# Design review: a minibinder against a DUF3247 domain-containing protein

Target, a DUF3247 domain-containing protein: MTQTAERVCISDAEIAHLEMLVTQLPDQARVELVLDDDSTMVGTVAVRPTVQTFIDPAGQEGVNGLLRIDDAADPSQLRWIWLDRIREVRRLDPVR

Starting minibinder: SSKELEEILESGDFGYLMIQAQKAQDKKGKLDEKKVVKALKKIFKKHKLSKEMAWEIIKQIFEQLGLKDEKEAKRILKNVIKAMKQ

Modelled complex:
Amino acid sequence: MTQTAERVCISDAEIAHLEMLVTQLPDQARVELVLDDDSTMVGTVAVRPTVQTFIDPAGQEGVNGLLRIDDAADPSQLRWIWLDRIREVRRLDPVR
Amino acid sequence: SSKELEEILESGDFGYLMIQAQKAQDKKGKLDEKKVVKALKKIFKKHKLSKEMAWEIIKQIFEQLGLKDEKEAKRILKNVIKAMKQ
Repeated sequence: MTQTAERVCISDAEIAHLEMLVTQLPDQARVELVLDDDSTMVGTVAVRPTVQTFIDPAGQEGVNGLLRIDDAADPSQLRWIWLDRIREVRRLDPVR
Repeated sequence: SSKELEEILESGDFGYLMIQAQKAQDKKGKLDEKKVVKALKKIFKKHKLSKEMAWEIIKQIFEQLGLKDEKEAKRILKNVIKAMKQ
């Protein structure tokens, strides 16, 4: 069963970036995300994301991941963000 | 099918639906229903979902987006079902 993504990562550099992001996003971490459009978002990681296989709209197989974050600006909302959109993670809480 | 629903809600396909729904919201939180219907049609065809499961998935999307307009959610369901019967 093949999962769909808007974009997939193929190169070693892209995949290494995704894997680094996963290490920075443990369960319940309070973070500020800097996205690829230079916007920022603050929230709490609902569950540590994983790097998984997806198919993009052109049929290209690759990897990506989905981050679920409780939006600090609107606590009634749970936001989903593609890992490849994240340029930088800034931790707001101590790492355990 | 409660187990089947849970599997879908934990899947990357539900993540895709959430991303498309989030992108369908404008800055005021207003939802472009056509974009949501399009994304739902793709996933519902893939899984051959019943109307009952389709409704539960739509309710979950609205809950996670913080949207409370039940009339809008039911309109989206109606349009997805219509599109699936082509």

Nothing here was measured; every structure and outcome is a computed prediction.

(1) The mutant with glutamate in place of Gln60 was predicted to associate with the target more readily than the starting design, the first reference. Neither side chain at this position in binder helix 4 kept up a contact with the target, and elsewhere binder Gln25 lost its hydrogen bond to target Arg79. The contacts did not explain the gain. This mutant became the reference.

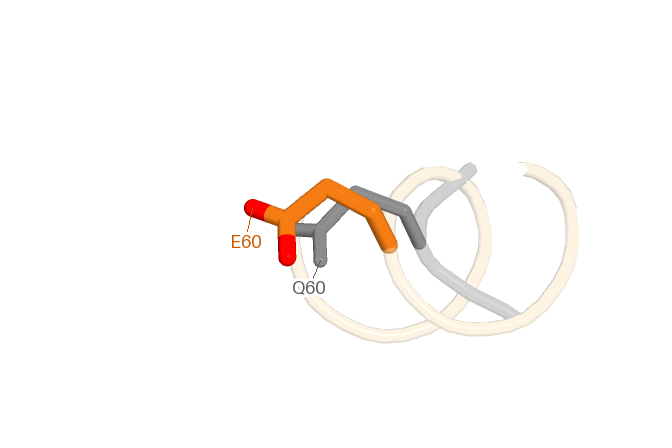
Glutamate (orange) in place of Gln60 (gray), with no target residue (blue in other close-ups) near enough to draw. The close-ups each come from a single predicted structure, whose polar contacts are dashed; the text goes by what most predictions agree on, which may be fewer bonds.

(2) Engineered into the reference, alanine in place of Leu40 and leucine in place of Lys42 greatly tightened predicted binding. Both lay in helix 3. Lys42 had grazed target Thr4, while Leu40 and the two new residues had no lasting target contact. Nearby, binder Asp13 gained packing against target Gln3, and binder Tyr16 against target Ala5 and Glu6, although binder Ile19 lost touch with target Leu66. The pair may have helped helix 2 settle against the target's N-terminal loop, but neither swap could be credited alone. Both were carried forward.

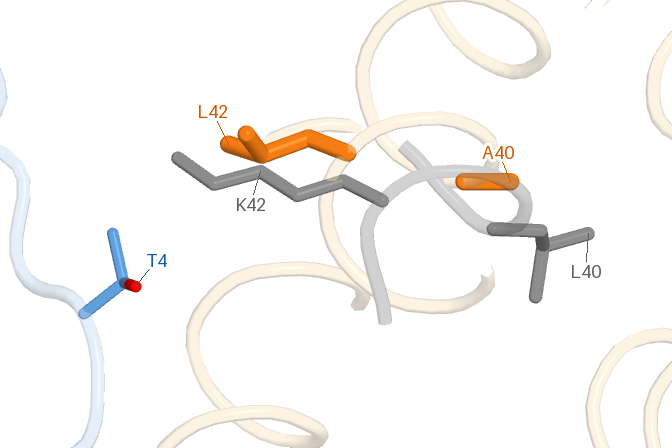
Leucine in place of Lys42 and alanine in place of Leu40, with target Thr4.

(3) Aspartate in place of Glu10 amounted to a neutral swap for predicted binding. The glutamate, in helix 1, had no stable partner on the target, and the shorter acid only brushed target Arg68, apparently too lightly to matter. The reference stood.

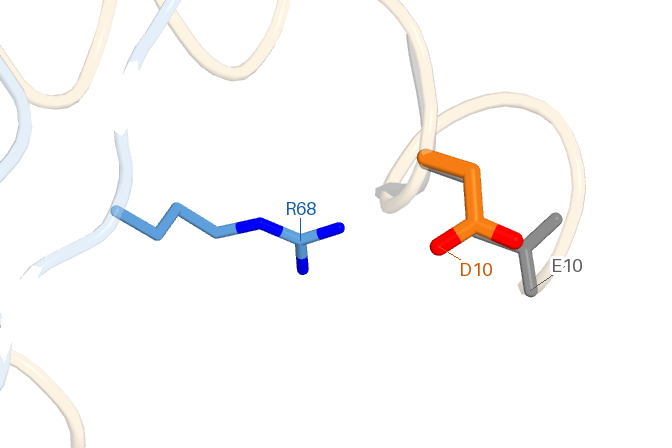
Aspartate in place of Glu10, with target Arg68.

(4) The mutant with aspartate in place of Glu10 and glutamate in place of Lys51 was predicted to associate about as readily as the reference. Neither position engaged the target before or after, which may be why even a charge reversal in helix 4 made little difference. Neither swap was kept.

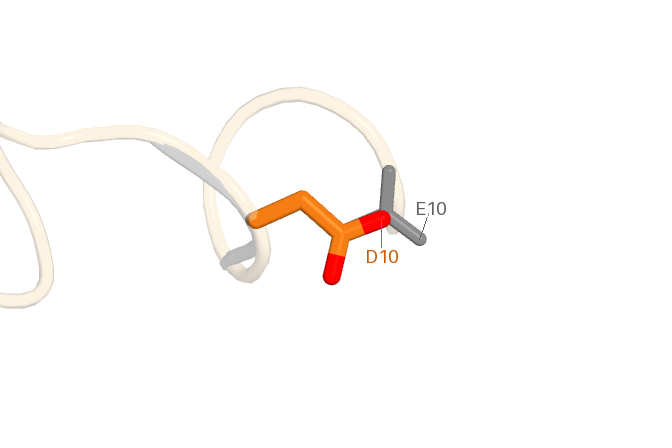
Aspartate in place of Glu10, with no target residue near enough to draw.

(5) Introduced together, aspartate in place of Gly12 and phenylalanine in place of Gly15 greatly loosened predicted binding. In helix 2 of the reference, the Gly12 backbone hydrogen-bonded to target Gln3, and Gly15 lay just within reach of target Leu66 and Trp80. The mutant could not be placed reliably on the target and was dropped. Such a close approach may have left no room for one or both side chains.

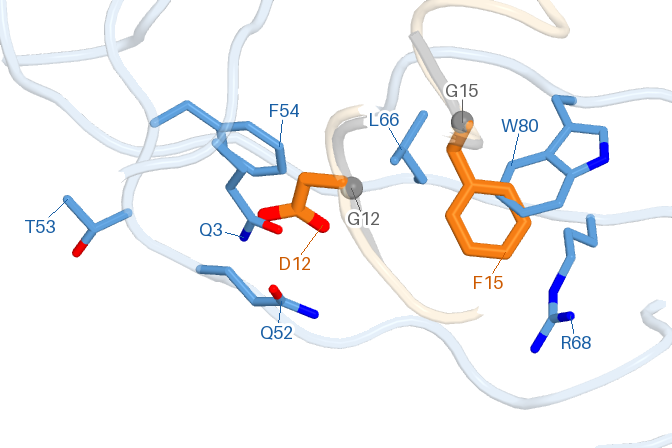
Aspartate in place of Gly12 and phenylalanine in place of Gly15, laid onto the reference pose, with target residues including Gln3, Phe54, Leu66 and Trp80.

(6) Methionine in place of Phe14 with tyrosine in place of Glu63 was a large downgrade to predicted binding. Phe14, in helix 2, had rested against target Trp80, while Glu63, in helix 4, only skimmed target Ser76. No dependable bound arrangement emerged. Lost aromatic packing was a plausible cause, though the tyrosine could also have contributed. Both swaps were discarded.

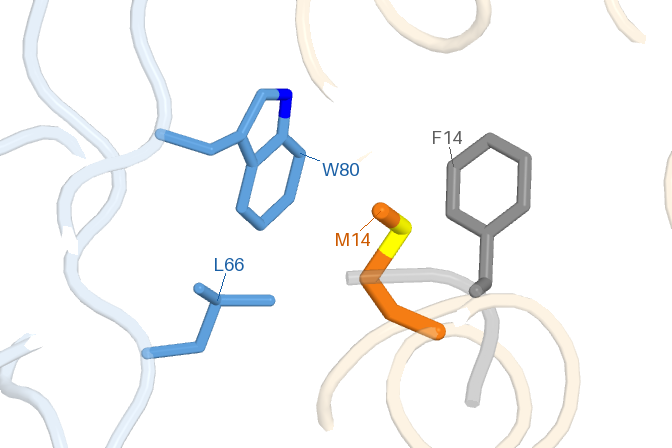
Methionine in place of Phe14, with target Leu66 and Trp80.

(7) The mutant with tyrosine in place of both Asp13 and Lys23, and threonine in place of Gln25, was predicted to associate far less readily than the reference. In helix 2, Asp13 had packed against target Gln3 and hydrogen-bonded to the backbone of target Thr4, and Lys23 had formed a salt bridge with target Glu6. Gln25, in the following loop, again showed its hydrogen bond to target Arg79 in the reference. The mutant's placement was uncertain, so the loss of these polar links was only a likely explanation. It was set aside.

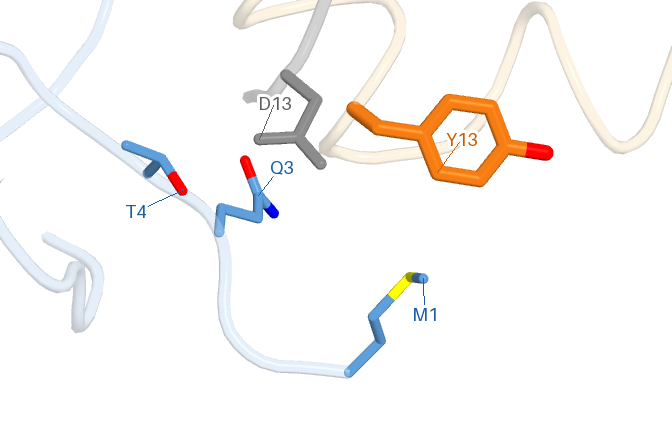
Tyrosine in place of Asp13, with target Met1, Gln3 and Thr4.

(8) Built into the reference, lysine in place of Gln20, leucine in place of Gln25 and asparagine in place of Lys30 roughly preserved predicted binding. In helix 2, Lys20 replaced a hydrogen bond to target Glu6 with packing and a salt bridge. Leu25 gave up the hydrogen bond to target Arg79, and loop position 30 had no regular target contact either way. A gain and a loss may have cancelled, or both may have been small. The reference was unchanged.

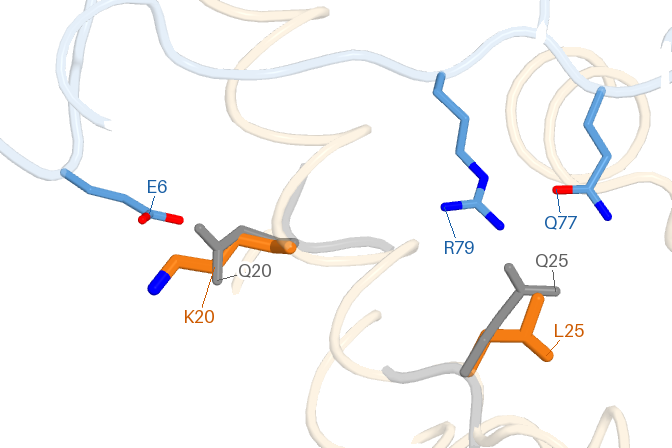
Lysine in place of Gln20 and leucine in place of Gln25, with target Glu6, Gln77 and Arg79.

(9) Tryptophan in place of Met18, tyrosine in place of His47 and threonine in place of Leu65 added up to a severe downgrade in modelled binding. Met18 in helix 2 had lain against target Trp80, and His47 in helix 3 against target Met1, while Leu65 in helix 4 grazed target Gln77 and Arg79. A bulky ring at position 18 might have crowded the target's tryptophan, but without a trustworthy complex or separate swaps the cause stayed open. None was retained.

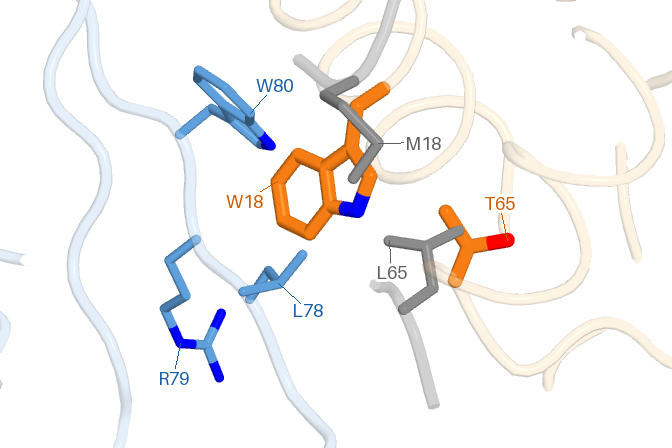
Tryptophan in place of Met18 and threonine in place of Leu65, with target Leu78, Arg79 and Trp80.

(10) With leucine in place of Phe14, serine in place of Gln25 and tyrosine in place of Lys46, the binder was expected to associate far less readily than the reference. Lys46, in helix 3, had packed against Met1 of the target and hydrogen-bonded to its Thr4 and the backbone of its Thr2. The other swaps put at risk the contacts with target Trp80 and Arg79. The mutant found no convincing position and was dropped. As in mutant 6, a large loss accompanied removal of the Phe14 ring, though neither case isolated it.

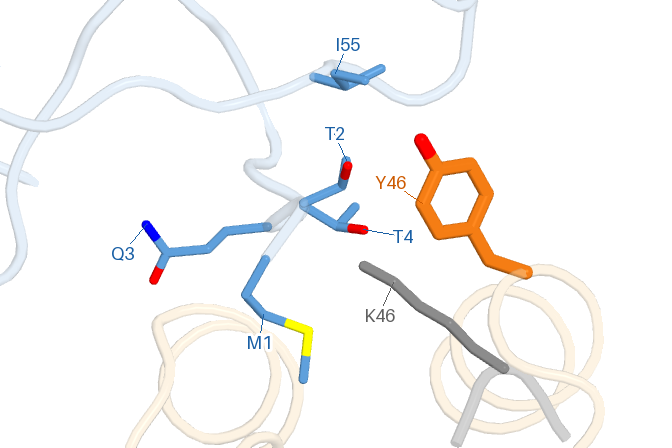
Tyrosine in place of Lys46, with target Met1, Thr2, Gln3, Thr4 and Ile55.

(11) Engineered into the reference alone, lysine in place of Gln20 left predicted binding about the same. The lysine traded the glutamine's hydrogen bond to target Glu6 for packing, this time without a salt bridge, and binder Glu10 gained a salt bridge to target Arg68. Position 20 appeared to accept either long polar side chain. The swap was not adopted.

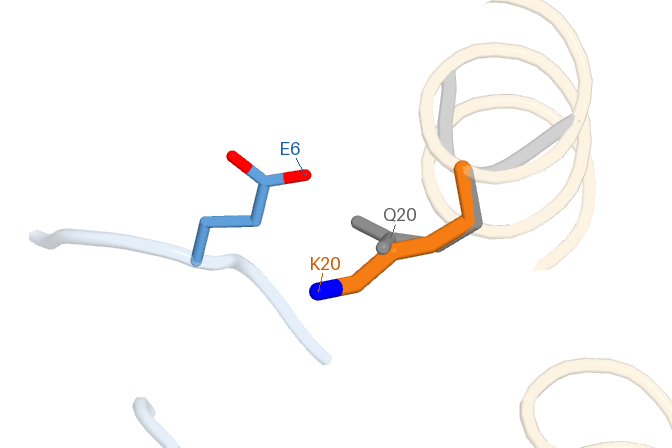
Lysine in place of Gln20, with target Glu6.

(12) Glutamine in place of Gly12 was a major downgrade to computed binding. The glycine had hydrogen-bonded through its backbone to target Gln3, and the mutant had no well-defined binding mode. This single swap suggested that the position needed glycine's small size or backbone freedom, which would also fit mutant 5. Gly12 stayed.

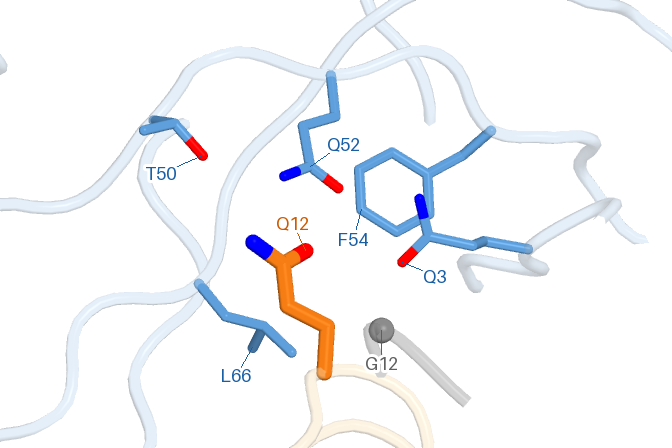
Glutamine in place of Gly12, with target Gln3, Thr50, Gln52, Phe54 and Leu66.

(13) The mutant with threonine in place of Ile19 was predicted to associate less readily than the reference. From helix 2, isoleucine had covered Trp80, Ile81 and Trp82 on a target strand. Threonine still met those tryptophans and added a hydrogen bond to target Trp82, but lost target Ile81. The new bond apparently did not repay the lost hydrophobic packing, and Ile19 was kept.

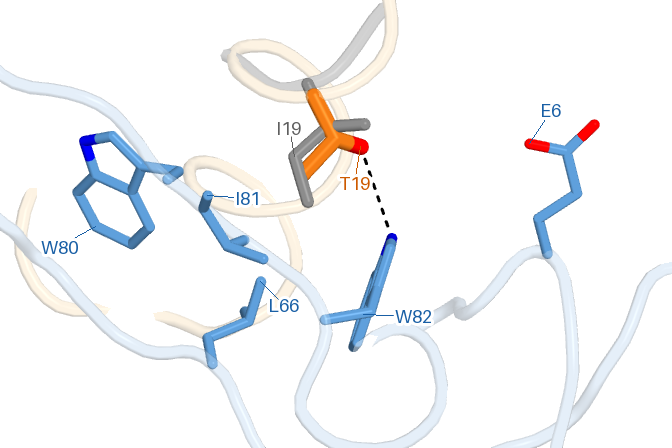
Threonine in place of Ile19, with target Glu6, Leu66, Trp80, Ile81 and Trp82.

(14) Introduced into the reference, phenylalanine in place of Gln22 sharply weakened predicted binding. This helix 2 glutamine had lain against target Arg79 and Trp80 and hydrogen-bonded to the latter's backbone. A phenyl ring is bulkier and cannot make that bond, which may explain why no reliable complex was obtained. The swap was rejected.

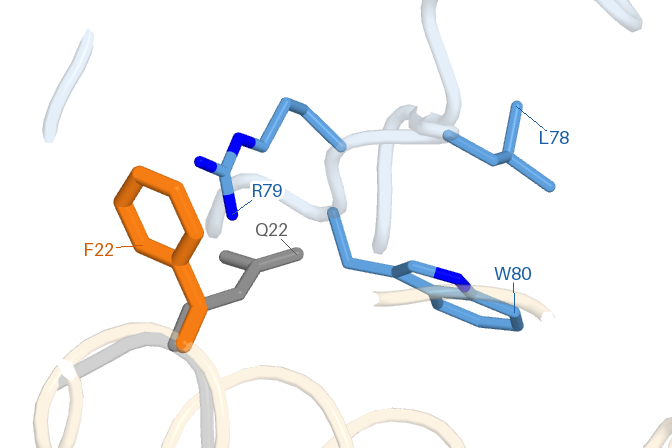
Phenylalanine in place of Gln22, laid onto the reference pose, with target Leu78, Arg79 and Trp80.

(15) Lysine in place of Gln20, arginine in place of His47 and proline in place of Leu49 together made an upgrade to predicted binding. Lys20 packed against target Glu6 and formed a salt bridge where glutamine had made a hydrogen bond. Arg47 leaned on target Met1 as histidine had, and loop position 49 remained without a persistent target contact. Because Lys20 alone had been neutral, the gain probably involved one or both of the other swaps, perhaps through proline stiffening the loop. This mutant became the reference.

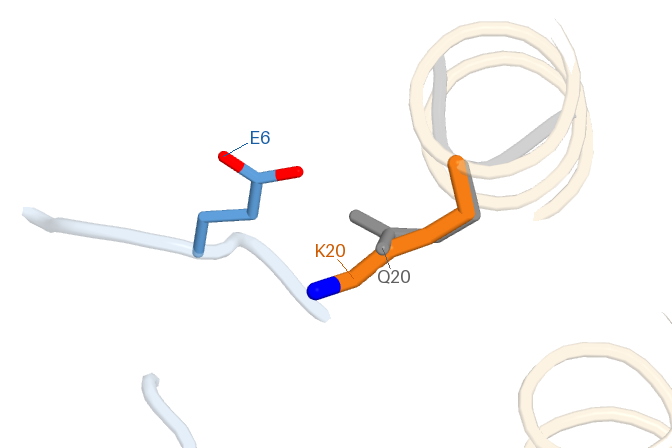
Lysine in place of Gln20, with target Glu6.

(16) The mutant with threonine in place of Gln22 was predicted to associate far less readily than the new reference. Its position on the target was unresolved. Threonine is polar but was probably too short to reproduce the glutamine's packing along target Arg79 and Trp80 or its bond to the Trp80 backbone. Together with mutant 14, this pointed to a need for both reach and hydrogen bonding. Gln22 was retained.

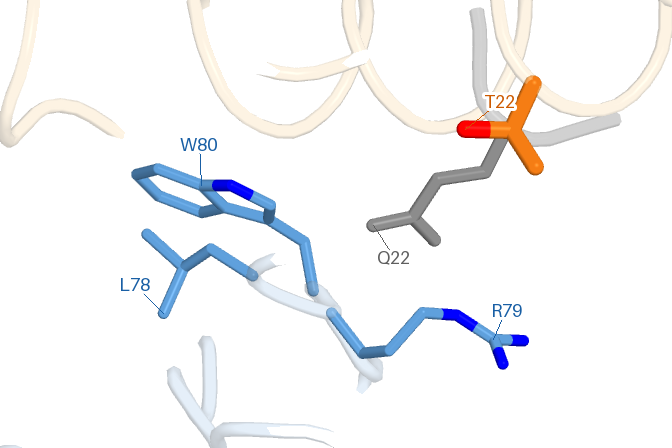
Threonine in place of Gln22, with target Leu78, Arg79 and Trp80.

The best design was mutant 15, which carried Lys20, Ala40, Leu42, Arg47, Pro49 and Glu60. It was predicted to bind far better than the starting design, with a confidently modelled interface.

Final sequence: SSKELEEILESGDFGYLMIKAQKAQDKKGKLDEKKVVKAAKLIFKKRKPSKEMAWEIIKEIFEQLGLKDEKEAKRILKNVIKAMKQ

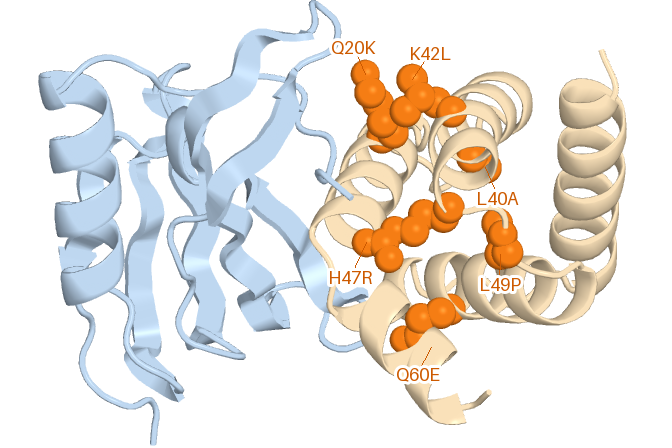
The whole final complex, with the target pale blue, the binder pale orange and the side chains that differ from the start as orange spheres.

The predictions favored a binder that held both the target's N-terminal loop and its strand around Trp80, mainly through helix 2. Single swaps argued for glycine at binder position 12, a hydrophobic side chain such as isoleucine at 19, and glutamine's long amide at 22. Binder Phe14 and Met18 supplied nonpolar packing against target Trp80, while binder Gln64, never varied, hydrogen-bonded to that residue and paired backbones with target Leu78. Along the target's loop, binder Asp13 and Lys46 provided hydrogen bonds, Tyr16 and Arg47 provided packing, and Lys20 and Lys23 matched the charge of target Glu6, although glutamine had served about as well at 20.

The predictions disfavored adding a side chain at binder position 12, making 19 small and polar, or putting a ring or a short side chain at 22. Combined swaps that disturbed Asp13, Phe14, Gly15, Met18, Lys23 or Lys46 also fared very poorly, though the blame could not be divided. Every predicted gain included a swap at a position with no steady hold on the target, so the results favored preserving the central contacts and varying the residues around them.